Student: The target is a carrier domain-containing protein: MSEQDVADRMVQLLSDLLELAPEDIDPEVPLSAYGIDSVTSTWLAGELTSWCGIPLERELLLGRPSVVEAAEDVMEVVRRQPERNRV

The starting minibinder, of 90 residues, is: SPSEKARSIAIIAKLLGRVAVSGVTKTDDEIENLADALTEVVVRQLGPGPEDEARARELIIKAVKAFKNGDIDAFYRYRDQLIEVLKGIN

Predicted starting complex, target first:
Amino acid sequence: MSEQDVADRMVQLLSDLLELAPEDIDPEVPLSAYGIDSVTSTWLAGELTSWCGIPLERELLLGRPSVVEAAEDVMEVVRRQPERNRV
Amino acid sequence: SPSEKARSIAIIAKLLGRVAVSGVTKTDDEIENLADALTEVVVRQLGPGPEDEARARELIIKAVKAFKNGDIDAFYRYRDQLIEVLKGIN
């Protein structure tokens, strides 16, 4: 699982939420441009947690990150997982 | 192309509505940050010159503040003015 895999999943989730095509979502602009607030950040964190199987807090999505920046933060959490899952 | 530009304008108008709702609980400084974020979409989608970019940013701020103040007629007037600026880009 890569940063790009996470970014792609986030774009898919935002595509569904916003009813926009994935290509209309720019992964380099702040999530706030899409009207993402504390409620939608909670939902997005829950969907990502369910998808990757690793608990992710909405705080990774709060503030003004882009999809790319948020995906980097998610991968930092993933990299801190025990090595037993890499075999 | 004219159809790609029309699509970009429709997306930006939709996002203005979402940003305006988000802005109801925000300070003036936070509203400027929201406007900067949406202006990044304008820049990346339409490639405005600096005068059109500055005017778009100004109209986004006015629309969001109008919405926060409950002046829905002013919100739609600023949205329509924004759409006209975007139509004039390149």

Where do they meet?

Tutor: Binder helices 1 and 2 cover a target patch that includes hydrophobic Leu18, Leu20, Val29, Pro30, Ala33 and Tyr34, and acidic Glu23, Asp24, Asp26 and Glu28. All structures and outcomes here are computed predictions, with nothing measured in an assay. Each mutant carries replacements in the binder and is compared with the baseline, the best design so far.

Student: What does p.Ala37Glu with p.Arg44Gln do?

Tutor: Computed binding goes down sharply. Ala37 rests on target Pro30 and Ala33, and Arg44 forms salt bridges with target Asp26 and Glu28. The mutant has no reliable placement, and either replacement could be responsible.

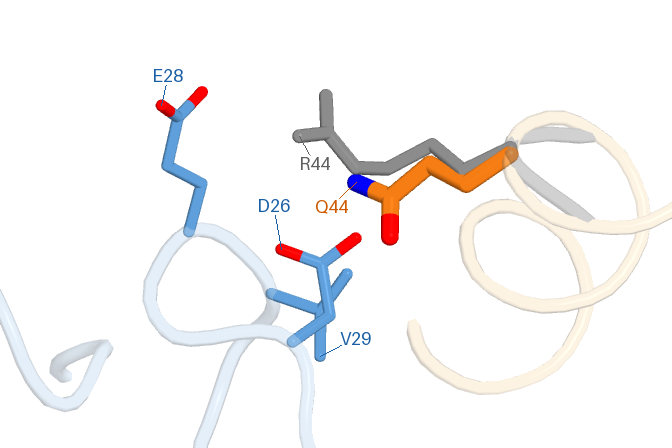
Replacement p.Arg44Gln is overlaid on the baseline pose, old side chain gray and new orange, with target Asp26, Glu28 and Val29 blue. Each close-up shows one of several predicted models, with close polar atoms joined by dashes; the description keeps to bonds found in a majority of the models.

Student: And p.Ala37Gln alone?

Tutor: It scores far below the baseline. No convincing complex emerges, perhaps because glutamine is too long to sit against target Pro30 and Ala33.

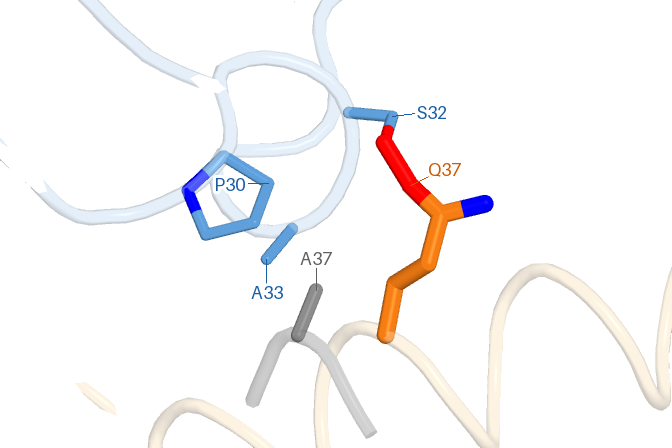
Replacement p.Ala37Gln appears beside target Pro30, Ser32 and Ala33.

Student: What about p.Leu38Tyr?

Tutor: That is a much poorer predicted binder. Leucine only grazes target Ala33, and the mutant cannot be placed confidently, suggesting little room for an aromatic ring.

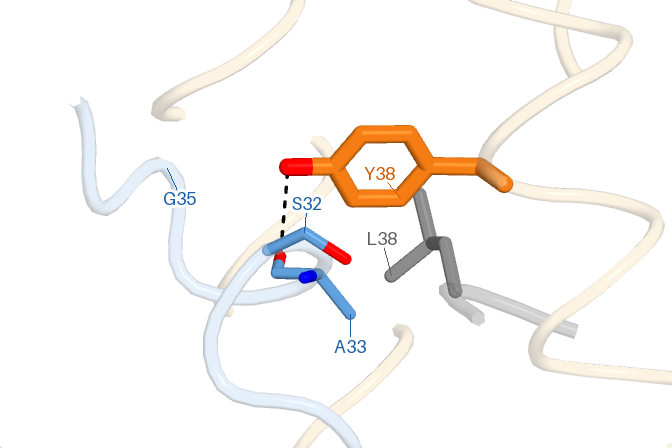
Replacement p.Leu38Tyr appears with target Ser32, Ala33 and Gly35.

Student: How does p.Ala37Asp fare?

Tutor: Computed binding goes up, making this the baseline. Aspartate keeps the packing on target Pro30 and Ala33, adding a hydrogen bond to target Ser32 and a salt bridge to target Arg64, though binder Glu40 leaves target Val29. It seems short enough to fit while reaching polar partners.

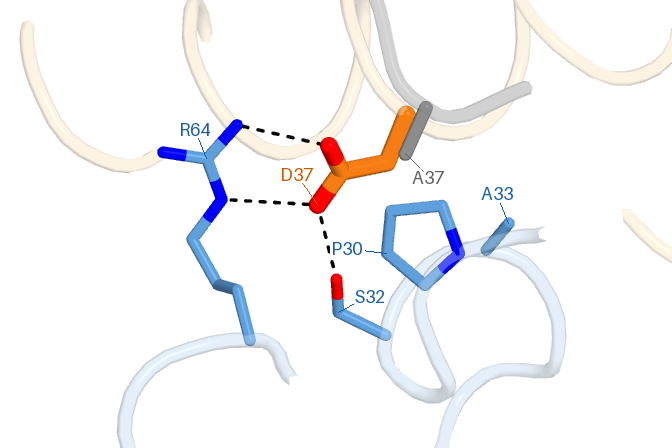
Replacement p.Ala37Asp appears with target Pro30, Ser32, Ala33 and Arg64.

Student: What happens with p.Val19Leu?

Tutor: The mutant scores far below this baseline. Both side chains lie against target Ala33, so the contacts don't explain the drop.

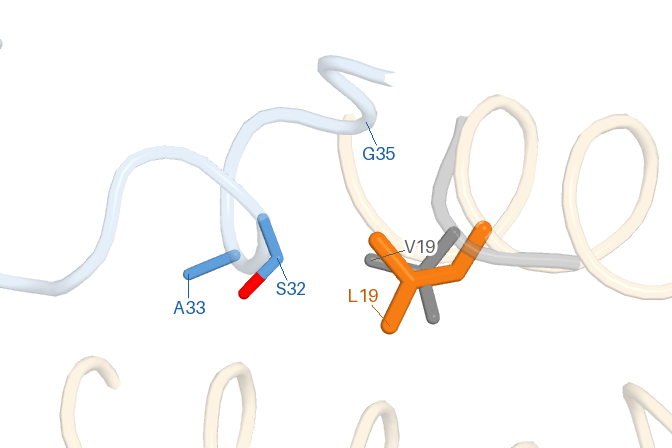
Replacement p.Val19Leu appears beside target Ser32, Ala33 and Gly35.

Student: And p.Ser22Val with p.Asn33Gln?

Tutor: This is a better predicted binder, and both replacements carry forward. Valine settles against target Gly35 and Asp37, which serine only brushes, while glutamine keeps asparagine's contact with target Arg64. The added packing may help, but neither replacement is isolated.

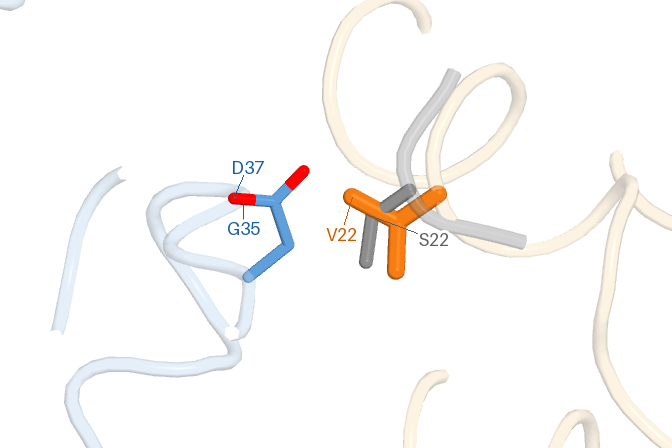
Replacement p.Ser22Val appears with target Gly35 and Asp37.

Student: What does p.Leu38Phe do?

Tutor: Computed binding goes down. Phenylalanine makes fuller contact with target Ala33, and binder Leu34 gains contact with target Ser32, yet more contact need not mean a better fit. As with tyrosine, the ring may crowd its surroundings.

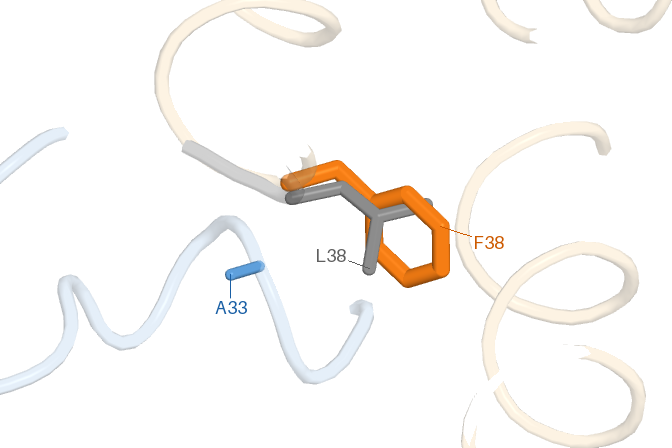
Replacement p.Leu38Phe appears beside target Ala33.

Student: How about p.Leu15Asn with p.Gln45Asn?

Tutor: It scores far below the baseline, with no dependable pose. Leu15 lies against target Tyr34, whereas Gln45 hardly reaches target Asp24, so losing the hydrophobic contact is the likelier cause.

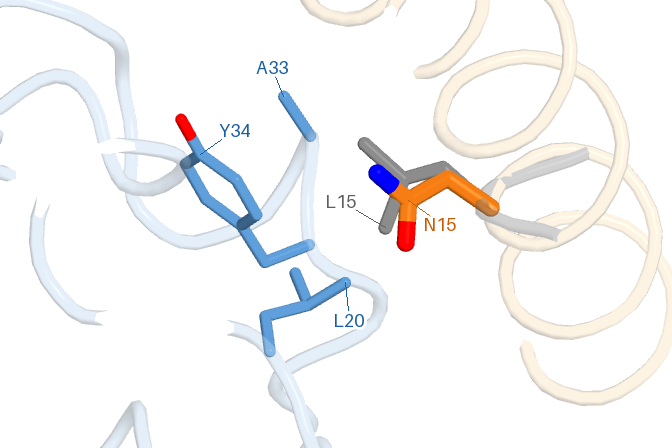
Replacement p.Leu15Asn is overlaid on the baseline pose near target Leu20, Ala33 and Tyr34.

Student: And p.Leu15Ile with p.Arg44Lys?

Tutor: Computed binding goes down steeply. Isoleucine still meets target Tyr34, and lysine keeps the salt bridges, but its packing shifts from target Glu28 to Val29, which binder Val41 no longer contacts. Even conservative replacements may disturb the fit.

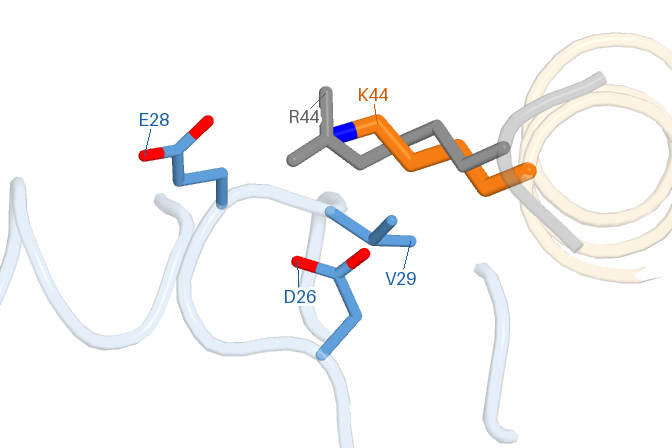
Replacement p.Arg44Lys appears with target Asp26, Glu28 and Val29.

Student: What of p.Leu15Arg with p.Asp37Phe?

Tutor: That makes a much poorer predicted binder, without a trustworthy pose. A charge replaces the leucine on target Tyr34, and phenylalanine cannot reproduce aspartate's polar bonds to target Ser32 and Arg64. Either could be costly.

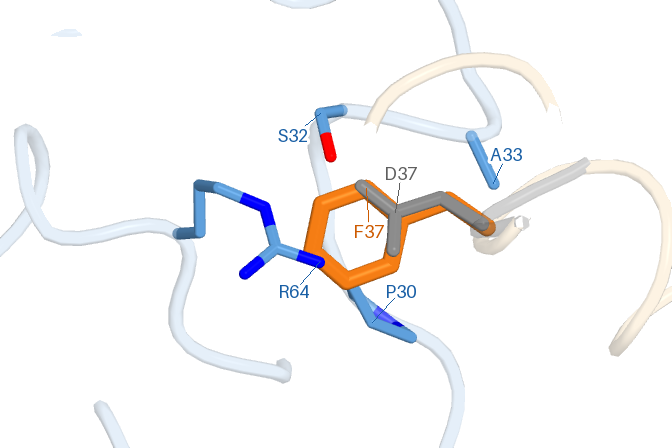
Replacement p.Asp37Phe is overlaid on the baseline pose near target Pro30, Ser32, Ala33 and Arg64.

Student: And p.Leu15Arg with p.Arg44Ile?

Tutor: This also scores far below the baseline, and its placement is uncertain. Besides giving up Leu15, it removes the positive charge that pairs with target Asp26 and Glu28.

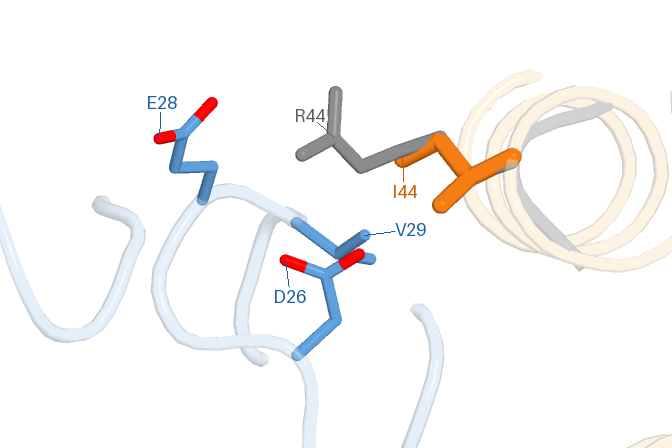
Replacement p.Arg44Ile is overlaid on the baseline pose near target Asp26, Glu28 and Val29.

Student: What comes of p.Ile11Met with p.Val22Ser?

Tutor: Computed binding goes down a long way. Methionine keeps contact with target Asp24 but loses Leu20, serine gives up valine's hold on target Gly35 and Asp37, and binder Arg44 stops packing against target Asp26. These losses plausibly add up.

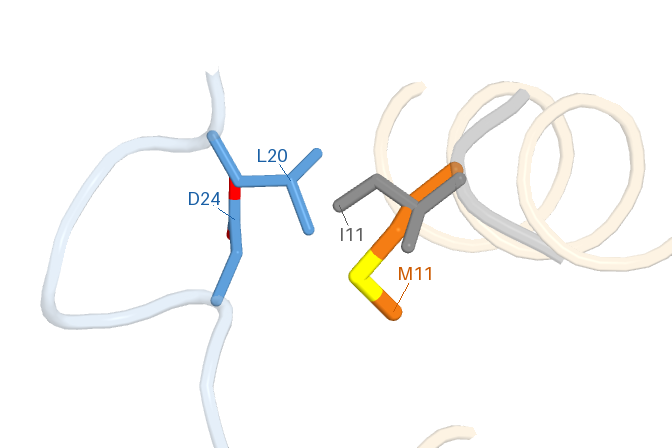
Replacement p.Ile11Met appears beside target Leu20 and Asp24.

Student: How does p.Leu15Val with p.Arg18Gln do?

Tutor: It is a far poorer predicted binder. Valine still touches target Tyr34. Arg18 lies along target Leu18 and hydrogen-bonds to the target's Tyr34 backbone, while the shorter glutamine only skims both, so reach may matter.

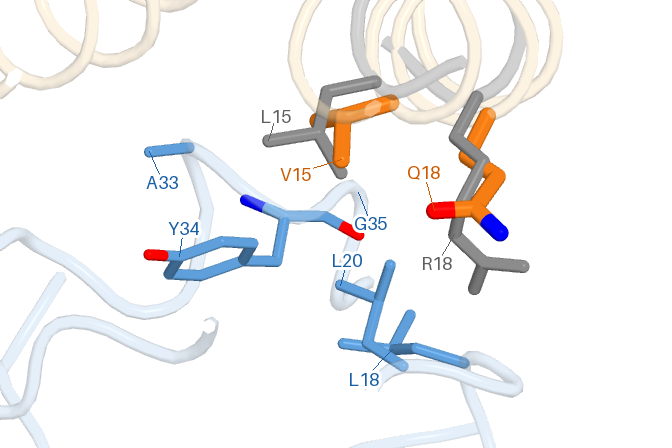
Replacements p.Arg18Gln and p.Leu15Val appear with target Leu18, Leu20, Ala33, Tyr34 and Gly35.

Student: And p.Arg7Lys with p.Arg18Ile?

Tutor: The pair scores far below the baseline. Lysine preserves the salt bridge to target Asp24, so suspicion falls on isoleucine, which scarcely meets target Leu18 and whose side chain cannot hydrogen-bond to the target backbone.

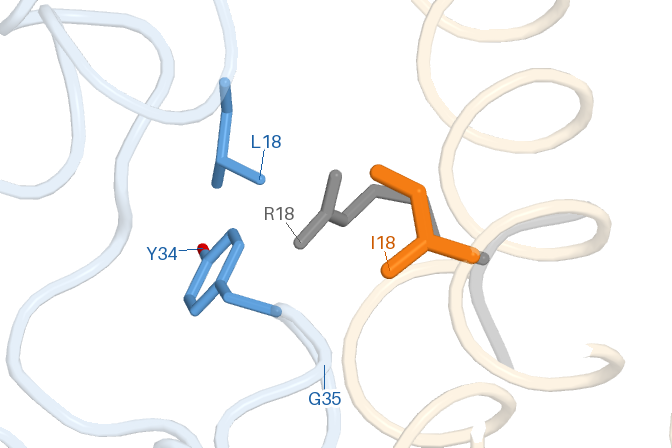
Replacement p.Arg18Ile appears with target Leu18, Tyr34 and Gly35.

Student: What about p.Val19Ser with p.Gln33Leu?

Tutor: Computed binding goes down heavily. Valine's packing on target Ala33 and glutamine's on target Arg64 both dwindle to glancing contacts, and either loss could contribute.

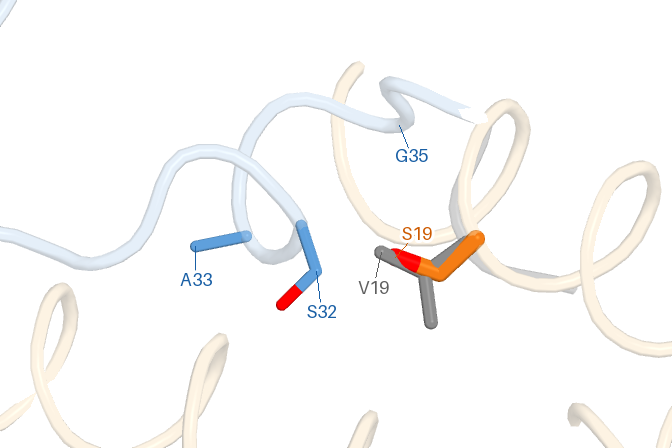
Replacement p.Val19Ser appears beside target Ser32, Ala33 and Gly35.

Student: And p.Arg7Lys with p.Glu40Ser?

Tutor: It scores about level with the baseline, which stays. Lysine again pairs with target Asp24, while serine largely gives up the contact Glu40 makes with target Val29 in this baseline. Lysine's apparent tolerance further implicates p.Arg18Ile in the earlier drop.

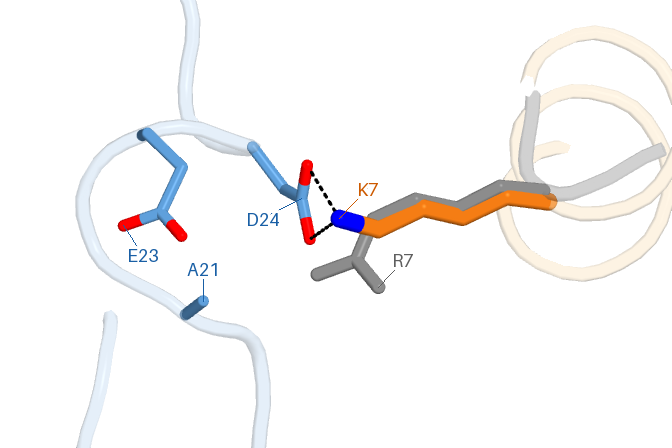
Replacement p.Arg7Lys appears with target Ala21, Glu23 and Asp24.

Student: What does p.Glu40Ile with p.Gln45Arg do?

Tutor: It scores above the baseline and takes its place. Isoleucine rests on target Pro30 where glutamate meets Val29, and arginine turns a marginal contact with target Asp24 into a salt bridge. Both make the binder more positive, which probably suits this acidic surface.

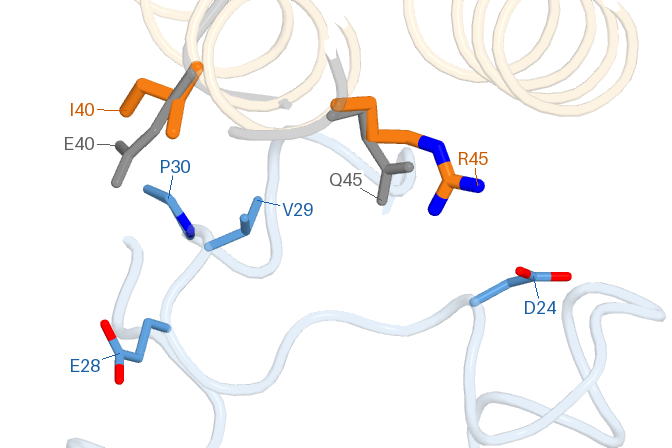
Replacements p.Glu40Ile and p.Gln45Arg appear with target Asp24, Glu28, Val29 and Pro30.

Student: How about p.Gln33Trp with p.Arg45Lys?

Tutor: Computed binding is essentially unchanged, so neither is kept. Tryptophan only brushes target Arg64, and lysine trades the salt bridge for a hydrogen bond to the target's Asp24 backbone. Gains elsewhere may compensate: binder Ile11 meets target Leu20, and binder Arg18 hydrogen-bonds to the target's Gly35 backbone.

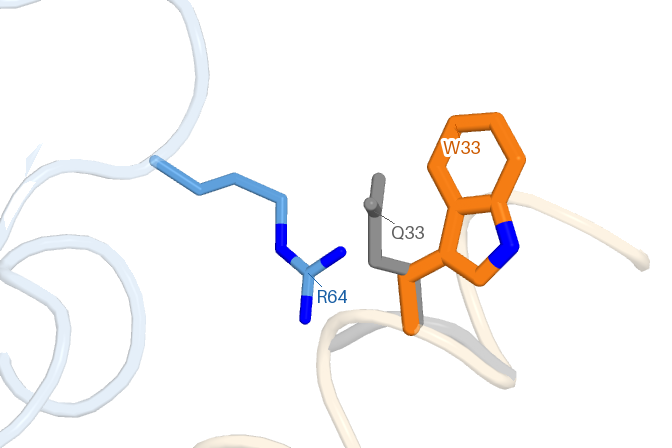
Replacement p.Gln33Trp appears beside target Arg64.

Student: And p.Val19Leu with p.Arg45Gln?

Tutor: It is a comparable predicted binder, and the baseline stands. Leucine packs against target Ala33, which valine now only grazes. Glutamine loses the bridge to target Asp24, but binder Arg7 gains one to target Glu23, and binder Ile11 reaches target Leu20. Given its earlier large cost, p.Val19Leu seems to depend on the surrounding sequence.

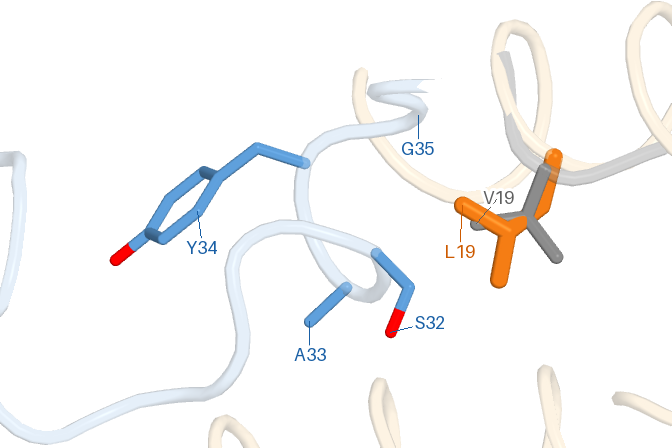
Replacement p.Val19Leu appears with target Ser32, Ala33, Tyr34 and Gly35.

Student: Which design is best overall?

Tutor: The one carrying p.Ser22Val, p.Asn33Gln, p.Ala37Asp, p.Glu40Ile and p.Gln45Arg, a far better predicted binder than the start, with a confidently modelled interface: SPSEKARSIAIIAKLLGRVAVVGVTKTDDEIEQLADDLTIVVVRRLGPGPEDEARARELIIKAVKAFKNGDIDAFYRYRDQLIEVLKGIN

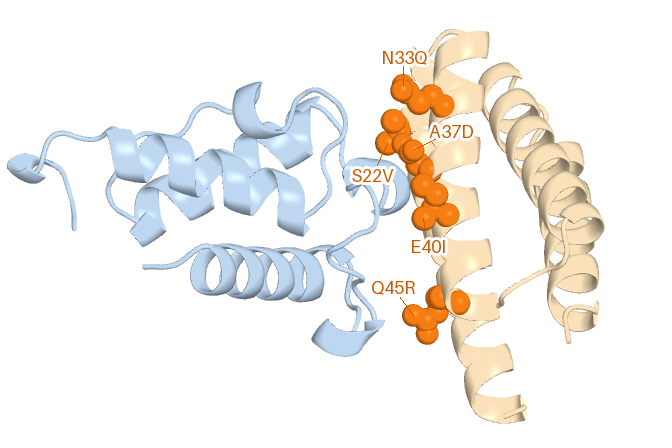
The whole final complex shows the target pale blue, the binder pale orange and side chains differing from the start as orange spheres.

Student: So what does this target want from a binder?

Tutor: On binder helix 1, the predictions favor hydrophobic Leu15 against target Tyr34, a long hydrogen-bond donor, Arg18, reaching that tyrosine's backbone, and compact Val22 against target Gly35 and Asp37. On helix 2, they favor a short aspartate at 37, packing on target Pro30 and Ala33 and bonding to Ser32. It is the only gain traced to a single replacement, although its bridge to target Arg64 is absent from the final model, where binder Gln33 contacts that arginine.

Around this center, they favor hydrophobic Ile40 and Val41 over target Pro30 and Val29, and positive side chains at binder positions 7, 44 and 45 facing target Asp24, Asp26 and Glu28. They disfavor longer side chains at binder position 37 and aromatic rings at 38, and make position 19 a risky place to change. Replacing binder Leu15, Arg18 or Arg44 also looks unfavorable, though that evidence comes entirely from paired replacements.